Side-chain replacements in a nanobody against a transcriptional regulator

The target is a transcriptional regulator, or possibly one domain of it. The site is mostly helical, with exposed hydrophobic side chains bordered by lysines and by acidic residues in loops.

Target sequence: MSENRVTAAFEAAREKFDSFATVCGILDISNAYAYHVMKEGEMSLPCALKMEIILEGDITWRELCPRQAAKIDVVKERMTIAL

The starting binder is a 124-residue nanobody: QVQLVESGGGLVQAGGSLRLSCAASGRTFSIILMGWFRQAPGKEREFVAAILWNSGSTYYADSVKGRFTISRDNAKNTVYLQMNSLKPEDTAVYYCAALSLNLGGPGRPGKFYWGQGTQVTVSS

Predicted starting complex, target first:
Amino acid sequence: MSENRVTAAFEAAREKFDSFATVCGILDISNAYAYHVMKEGEMSLPCALKMEIILEGDITWRELCPRQAAKIDVVKERMTIAL
Amino acid sequence: QVQLVESGGGLVQAGGSLRLSCAASGRTFSIILMGWFRQAPGKEREFVAAILWNSGSTYYADSVKGRFTISRDNAKNTVYLQMNSLKPEDTAVYYCAALSLNLGGPGRPGKFYWGQGTQVTVSS
């Protein structure tokens, strides 16, 4: 449960900003959404980008939305082959 | 980008008050948060207070709740930290910070900006 990178990111952000409530406020998300994405290991791309910026790059957006990153990579590969 | 300029630091006796200011300039339209961190010698930088730019919601570290107040002047892109009932353990360099986020265009998605810091010294 707590071994995915989304959970690690929330733990790092909480340490930086002193509380979970503050982190959720900065990310503009509900507590329920935060727990959901920690459970799933995937947050939305906009939220993942915010978190990477908040953590100053210690955990990347690709780590925080790996399924979305994989979809982006498939699209980029197909576009590169078509060139 | 964004430049941050702090002012208002100094020497004050325990129990006293100081007011810090931080003015943001440059591409300020994408700022979503401003706030303050502090670092005492030999310690890690720690969160003090933040204000969300649009909603005005405020957040404080437990160690400063009830003593410090963060506020903003939207017209000047300026944030203030009113520090009351100061203690020697509040002695630190205080850094202004701004979170800038640009998710809608080409280029960089945003950045966490830091000021150069202002010294606050609280004598016993």
């Amino acid at each position: 449960m707590s071994e995915n990178r989304v959970t690690a990111a929330f733990e790092a952000a909480r340490e930086k900003f002193d509380s979970f409530a503050t982190v959720c406020g900065i990310l503009d998300i509900s507590n329920a959404y935060a727990y959901h994405v920690m459970k799933e290991g995937e947050m939305s791309l906009p939220c993942a980008l915010k978190m990477e910026i908040i953590l100053e790059g210690d955990i990347t957006w690709r780590e925080l939305c790996p399924r979305q990153a994989a979809k982006i990579d498939v699209v980029k590969e197909r576009m590169t082959i078509a060139l | 980008q964004v430049q941050l300029v702090e002012s208002g630091g100094g020497l004050v006796q325990a129990g006293g008050s100081l007011r810090l200011s931080c003015a943001a300039s440059g591409r300020t339209f994408s700022i979503i948060l401003m706030g303050w961190f502090r670092q005492a010698p030999g310690k890690e930088r720690e969160f003090v207070a933040a204000i969300l730019w649009n909603s005005g919601s405020t957040y404080y570290a437990d160690s400063v709740k009830g003593r410090f107040t963060i506020s903003r002047d939207n017209a000047k892109n300026t944030v203030y930290l009113q520090m009351n009932s100061l203690k020697p353990e509040d002695t630190a360099v205080y850094y202004c910070a701004a979170l800038s986020l640009n998710l809608g265009g080409p280029g960089r998605p945003g950045k966490f900006y830091w000021g150069q810091g202002t010294q606050v010294t609280v004598s016993s």

Numbering runs sequentially along each chain, not by an antibody scheme. Nothing here has been made or tested; all structures and binding effects are predictions.

At the start, the nanobody's Leu33 (CDR1), Leu52 and Tyr59 (CDR2) cover the target's Ile26 and Thr22. In CDR3, Leu99, Leu101, Leu103 and Phe112 meet the target's Ile53, Lys50, Leu49, Phe17 and Ile54. Framework residues, including Phe37, Phe47 and Trp114, also take part. Each round changes the nanobody and is compared with the template, meaning the best design so far.

Round 1 puts serine in place of Leu33 and tyrosine in place of Phe112, and is predicted to bind far worse. No reliable pose emerges. Serine shortens the side chain facing the target's Ile26, while tyrosine adds a hydroxyl near its Phe17 and Ile54. Either could disturb hydrophobic packing.

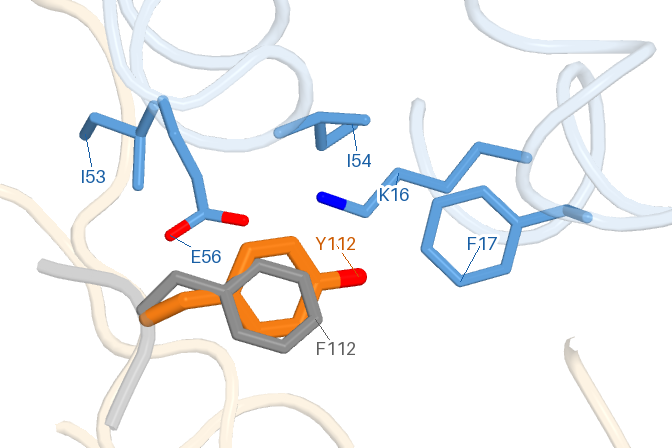
Tyrosine in place of Phe112, overlaid on the template's pose near the target's Phe17 and Ile54, with the old side chain gray, the new one orange and target residues blue. Dashes in these pictures mark polar contacts in a single prediction; some don't hold up in repeat predictions, and the text doesn't count them.

Round 2 tries valine in place of Leu33 and tryptophan in place of Phe112. This is predicted to impair binding severely, and again the pose is uncertain. Both are hydrophobic, so shape may matter: valine could fall short of the target's Ile26, or tryptophan could crowd its Phe17.

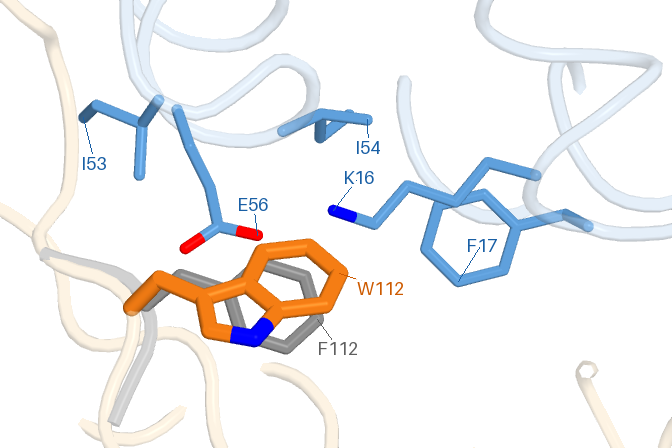
Tryptophan in place of Phe112, overlaid on the template's pose beside the target's Phe17 and Ile54.

In round 3, asparagine in place of Tyr59 is predicted to bind much worse. The CDR2 ring rests on the target's Thr22, and without it there is no dependable pose. A short amide probably cannot cover the same stretch of helix.

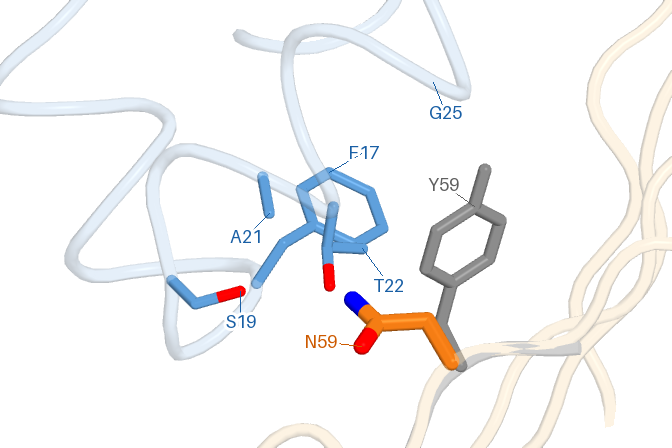
Asparagine in place of Tyr59, overlaid on the template's pose near the target's Thr22 and Gly25.

Round 4 puts lysine in place of Leu52, which is predicted to improve binding. Leucine lies against the target's Ile26; lysine instead forms a salt bridge with its Asp28 and a hydrogen bond to its Gly25 backbone. A long, positive side chain seems suited to this edge, where helix gives way to an acidic loop. This becomes the template.

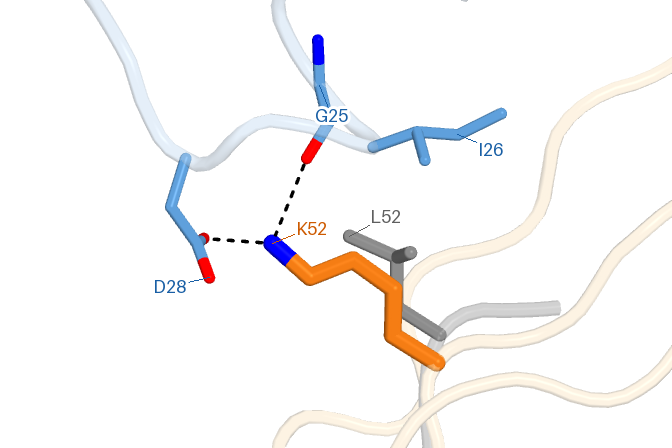
Lysine in place of Leu52, with the target's Gly25, Ile26 and Asp28.

Round 5 combines phenylalanine in place of Leu33 with methionine in place of Leu99, and is predicted to bind better. Phe33 keeps the contact with the target's Ile26 and also reaches its Phe17. Met99 retains leucine's contacts with the target's Ile53 and Ile54 and adds Lys50, whose long carbon chain offers a packing surface. Greater reach plausibly helps, though the credit cannot be divided. Both replacements join the template.

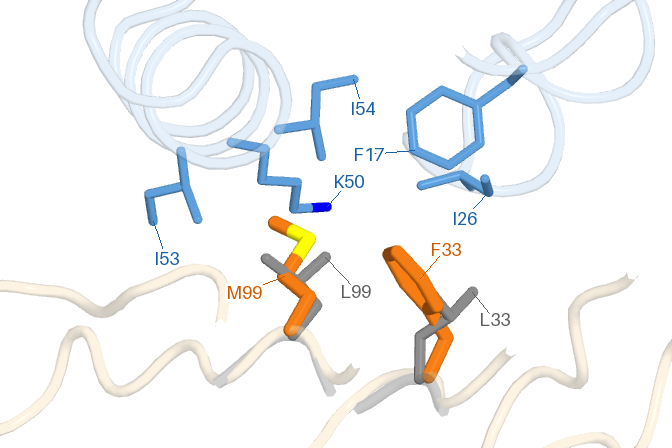
Phenylalanine in place of Leu33 and methionine in place of Leu99, with the target's Phe17, Ile26, Lys50, Ile53 and Ile54.

For round 6, tyrosine in place of Leu101 is predicted to impair binding greatly. Leucine sits against the target's Lys50, whereas the variant has no trustworthy pose. Perhaps CDR3, as it stands, cannot accommodate the ring.

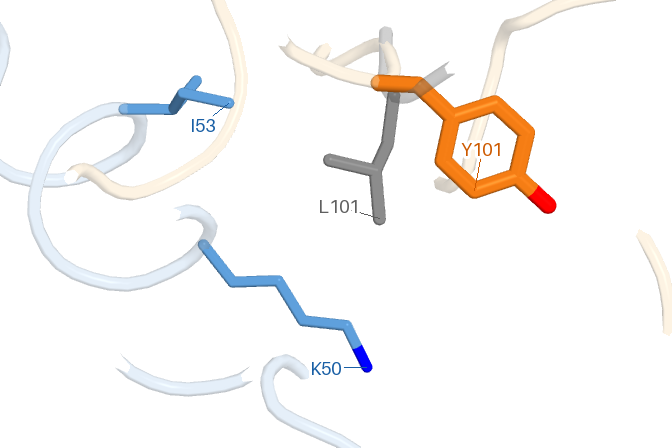
Tyrosine in place of Leu101, overlaid on the template's pose near the target's Lys50 and Ile53.

Round 7 pairs isoleucine in place of Phe33 with tyrosine in place of Leu101. It is predicted to bind far worse, with no settled pose. Isoleucine removes the ring spanning the target's Phe17 and Ile26, but tyrosine alone has a similar effect, so little can be concluded about position 33.

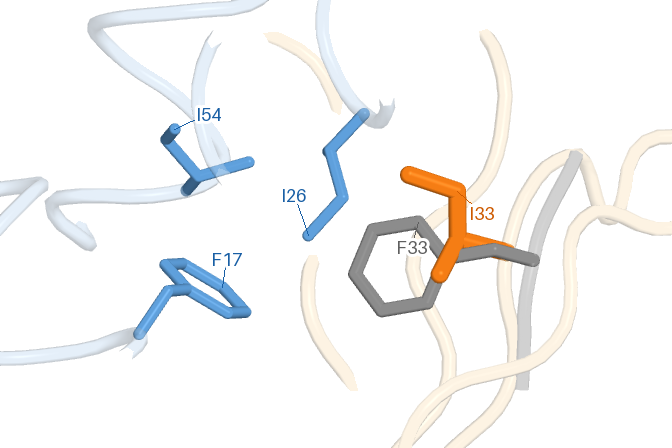
Isoleucine in place of Phe33, overlaid on the template's pose beside the target's Phe17 and Ile26.

With isoleucine in place of Leu101 and glycine in place of Phe112, round 8 is predicted to bind much worse. The pose is unresolved. In the template, Phe112 touches the target's Lys16, Phe17, Ile53, Ile54 and Glu56, so glycine likely leaves a gap, although the altered branching beside its Lys50 may contribute.

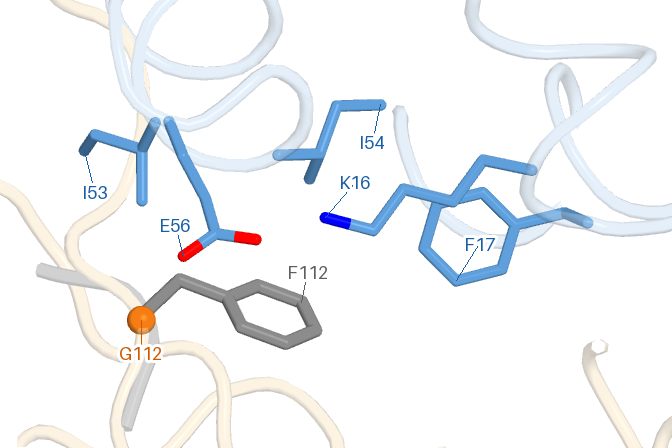
Glycine in place of Phe112, overlaid on the template's pose among the target's Lys16, Phe17, Ile53, Ile54 and Glu56.

Round 9 puts tyrosine in place of Leu101 and proline in place of Arg108. The pair is predicted to improve binding. Tyr101 lies against the target's Lys50, as leucine does, while Phe112 loses touch with its Ile54. Neither residue at 108 makes a lasting contact, so the contacts do not explain the gain. Yet proline is the only difference from round 6, and it may restrict CDR3 to a shape that accepts tyrosine. Proline is not tested alone, and both enter the template.

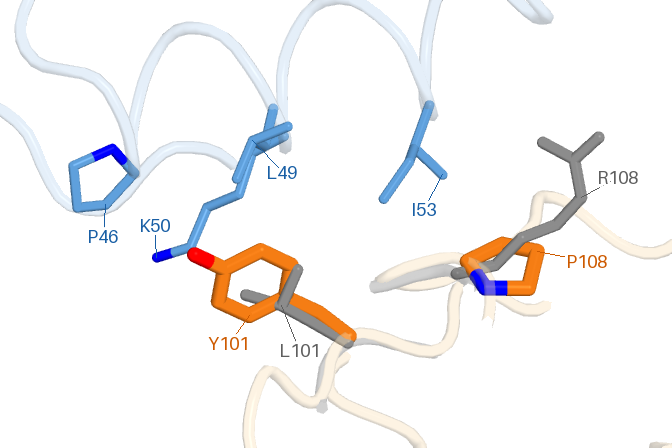
Tyrosine in place of Leu101 and proline in place of Arg108, with the target's Pro46, Leu49, Lys50 and Ile53.

In round 10, leucine in place of Phe33 and valine in place of Tyr59 are predicted to impair binding heavily. No convincing pose remains. Two rings go at once, one over the target's Phe17 and Ile26, the other over its Thr22 and Gly25. Earlier templates hold a pose with Leu33, which makes valine the likelier cause.

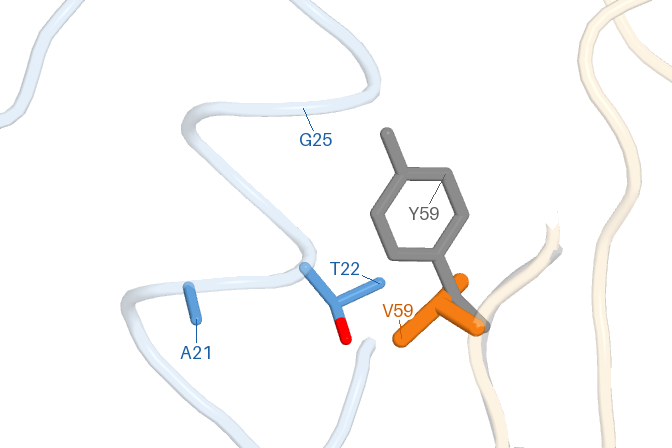
Valine in place of Tyr59, overlaid on the template's pose near the target's Ala21, Thr22 and Gly25.

Round 11 uses arginine in place of Ser100 and glycine in place of Tyr101, and is predicted to bind far worse. Arginine, like serine, only grazes the target's Ile53. Glycine brushes the same residue and gives up tyrosine's contact with the target's Lys50. Lost packing, a looser loop or the added positive charge could each be responsible.

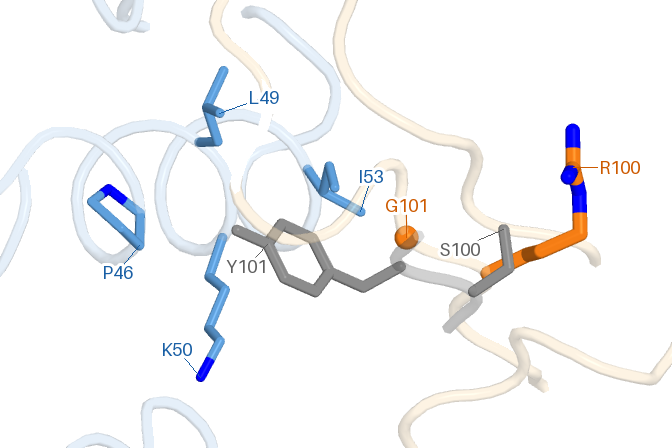
Arginine in place of Ser100 and glycine in place of Tyr101, with the target's Leu49, Lys50 and Ile53.

Round 12, with asparagine in place of Tyr101 and alanine in place of Pro109, is predicted to bind worse. Asparagine only skims the target's Lys50 and Ile53. Proline rests on the target's Leu49, whereas alanine merely brushes Ile53. The nanobody's Leu103 picks up the Leu49 contact, which may soften the loss.

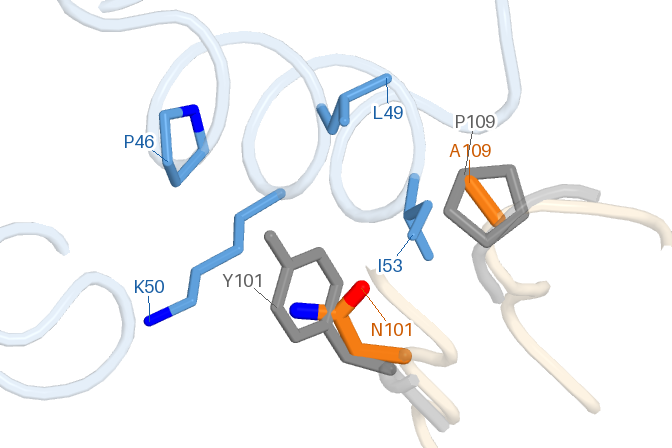
Asparagine in place of Tyr101 and alanine in place of Pro109, with the target's Leu49, Lys50 and Ile53.

Round 13 brings valine in place of Tyr101 and histidine in place of Phe112. These are predicted to impair binding sharply. Valine meets the target's Ile53 instead of Lys50, and Met99 loses Lys50 too. Of phenylalanine's contacts with the target's Lys16, Phe17, Ile53 and Glu56, the smaller, more polar histidine keeps only Glu56. Leu103 gains the target's Leu49, apparently too little to compensate.

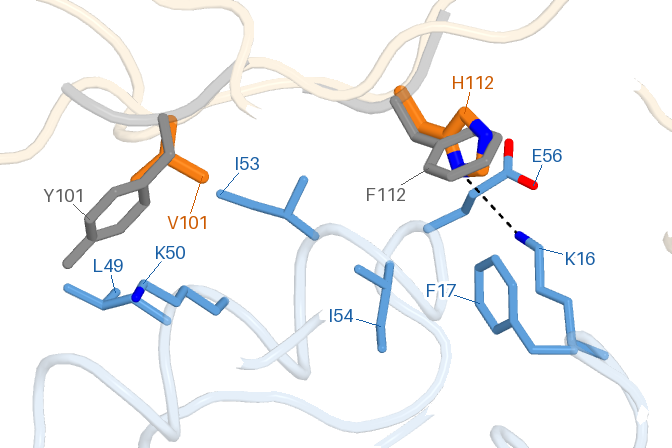
Valine in place of Tyr101 and histidine in place of Phe112, with the target's Phe17, Lys50, Ile53 and Glu56.

In round 14, isoleucine in place of Phe33 is predicted to bind worse. It still touches the target's Ile26 but misses Phe17. CDR3 adjusts as well: Tyr101, Pro109 and Phe112 gain the target's Ile53, Glu52 and Ile54 respectively, while Met99 loses its Lys50. As a single replacement, this is the clearest evidence for the ring at 33, probably because it spans both hydrophobic residues.

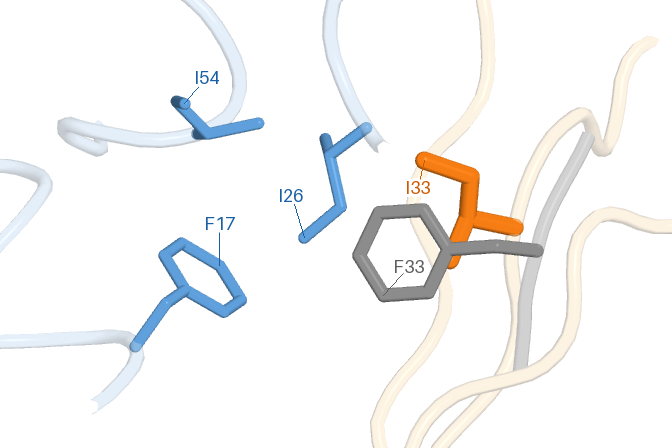
Isoleucine in place of Phe33, with the target's Phe17, Ile26 and Ile54.

Round 15 has glutamine in place of Phe33 and arginine in place of Tyr59, and is predicted to bind much worse. Glutamine trades hydrophobic packing for hydrogen bonds to the target's Lys50 and Ile26 backbone. Arginine leaves the target's Thr22, stays on Gly25 and forms a salt bridge with Asp28. The nanobody shifts: Phe47 loses the target's Phe17, Phe37 moves from Lys16 to Ile26, Lys52 loses its hydrogen bond, and the framework's Glu44 approaches the target's like-charged Asp18. The new polar bonds seem a poor exchange for all this.

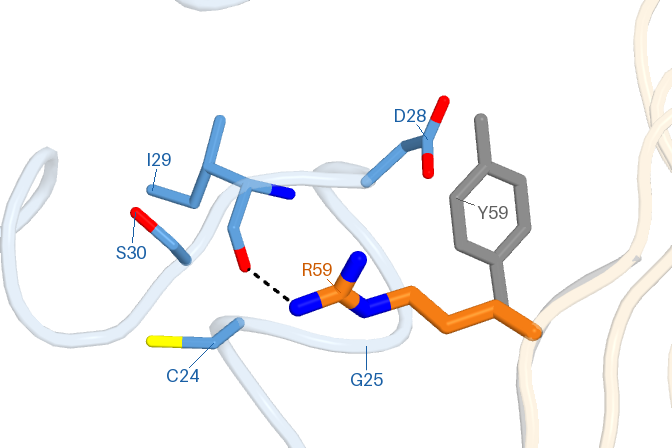
Arginine in place of Tyr59, with the old binder overlaid on the new pose near the target's Gly25 and Asp28.

For round 16, glutamine in place of Tyr101 and arginine in place of Phe112 are predicted to impair binding badly. There is no credible pose. Glutamine removes the ring beside the target's Lys50. Arginine could in principle pair with the target's Glu56, but it also brings charge toward Phe17, Ile53 and Lys16, which may cost more.

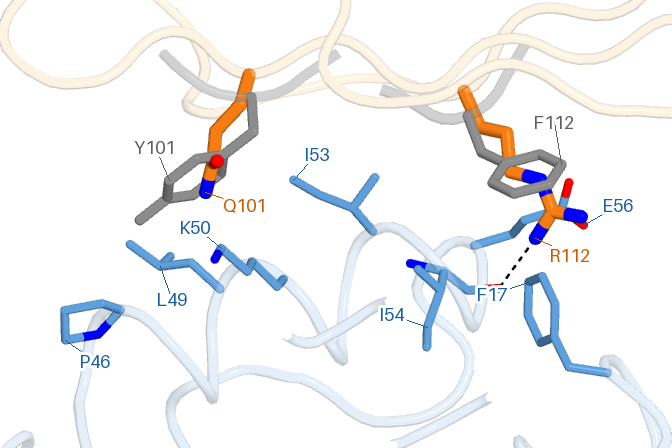
Glutamine in place of Tyr101 and arginine in place of Phe112, with the target's Phe17, Lys50, Ile53 and Glu56.

Round 17 places tyrosine in place of Met99 and methionine in place of Gly110. It is predicted to bind far worse, without a clear pose. A rigid ring may not fit where methionine lies along the target's Lys50, Ile53 and Ile54. Alternatively, the loop may need glycine, which just skirts the target's Ile53, in order to turn.

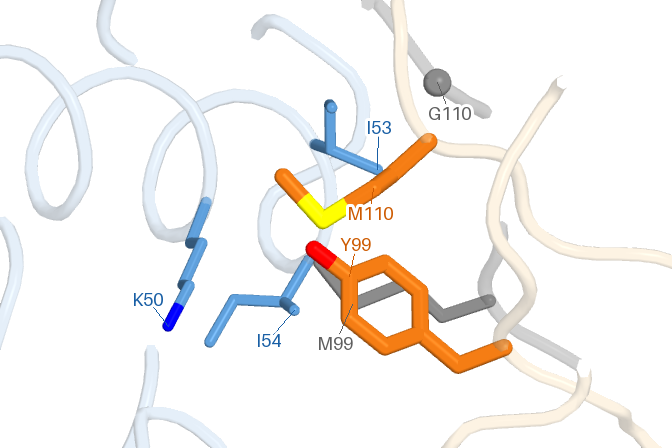
Tyrosine in place of Met99 and methionine in place of Gly110, with the target's Lys50, Ile53 and Ile54.

In round 18, valine in place of Met99 and leucine in place of Phe112 are predicted to impair binding strongly. Valine keeps the target's Ile53 and Ile54 but not Lys50, leucine keeps only its Glu56, and the pose moves. Being hydrophobic appears insufficient when the side chains are smaller.

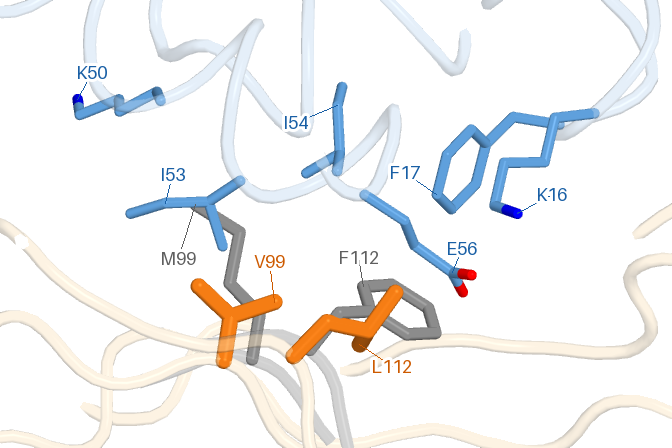
Valine in place of Met99 and leucine in place of Phe112, with the target's Phe17, Lys50, Ile53, Ile54 and Glu56.

The best design overall is the round 9 template, carrying Phe33, Lys52, Met99, Tyr101 and Pro108. It has a confidently modelled interface and is predicted to bind far better than the start.

Final sequence: QVQLVESGGGLVQAGGSLRLSCAASGRTFSIIFMGWFRQAPGKEREFVAAIKWNSGSTYYADSVKGRFTISRDNAKNTVYLQMNSLKPEDTAVYYCAAMSYNLGGPGPPGKFYWGQGTQVTVSS

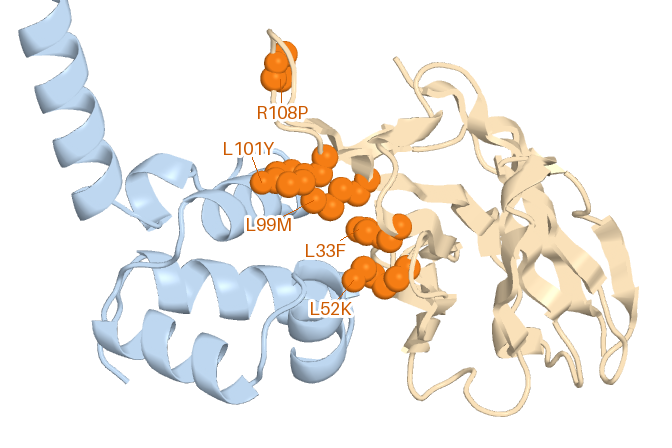
The final complex, with the target pale blue, the binder pale orange and the side chains that differ from the start as orange spheres.

For this target, the predictions favor broad hydrophobic coverage with a positive charge at the edge. On the nanobody, that means phenylalanine at 33 across the target's Phe17 and Ile26, tyrosine at 59 over its Thr22 and Gly25, and lysine at 52 reaching its Asp28. In CDR3 they favor flexible methionine at 99 along the target's Lys50, Ile53 and Ile54, and tyrosine at 101 against its Lys50 when accompanied by proline at 108. Phe112 looks worth keeping, although it is never replaced alone. The framework's Phe37, Phe47 and Trp114 also hold contacts with the target's Lys16, Phe17, Thr22 and Glu56, but are never varied.

The predictions argue against shrinking the aromatic side chains, trading their packing for polar bonds, or judging a CDR3 replacement apart from the rest of its loop.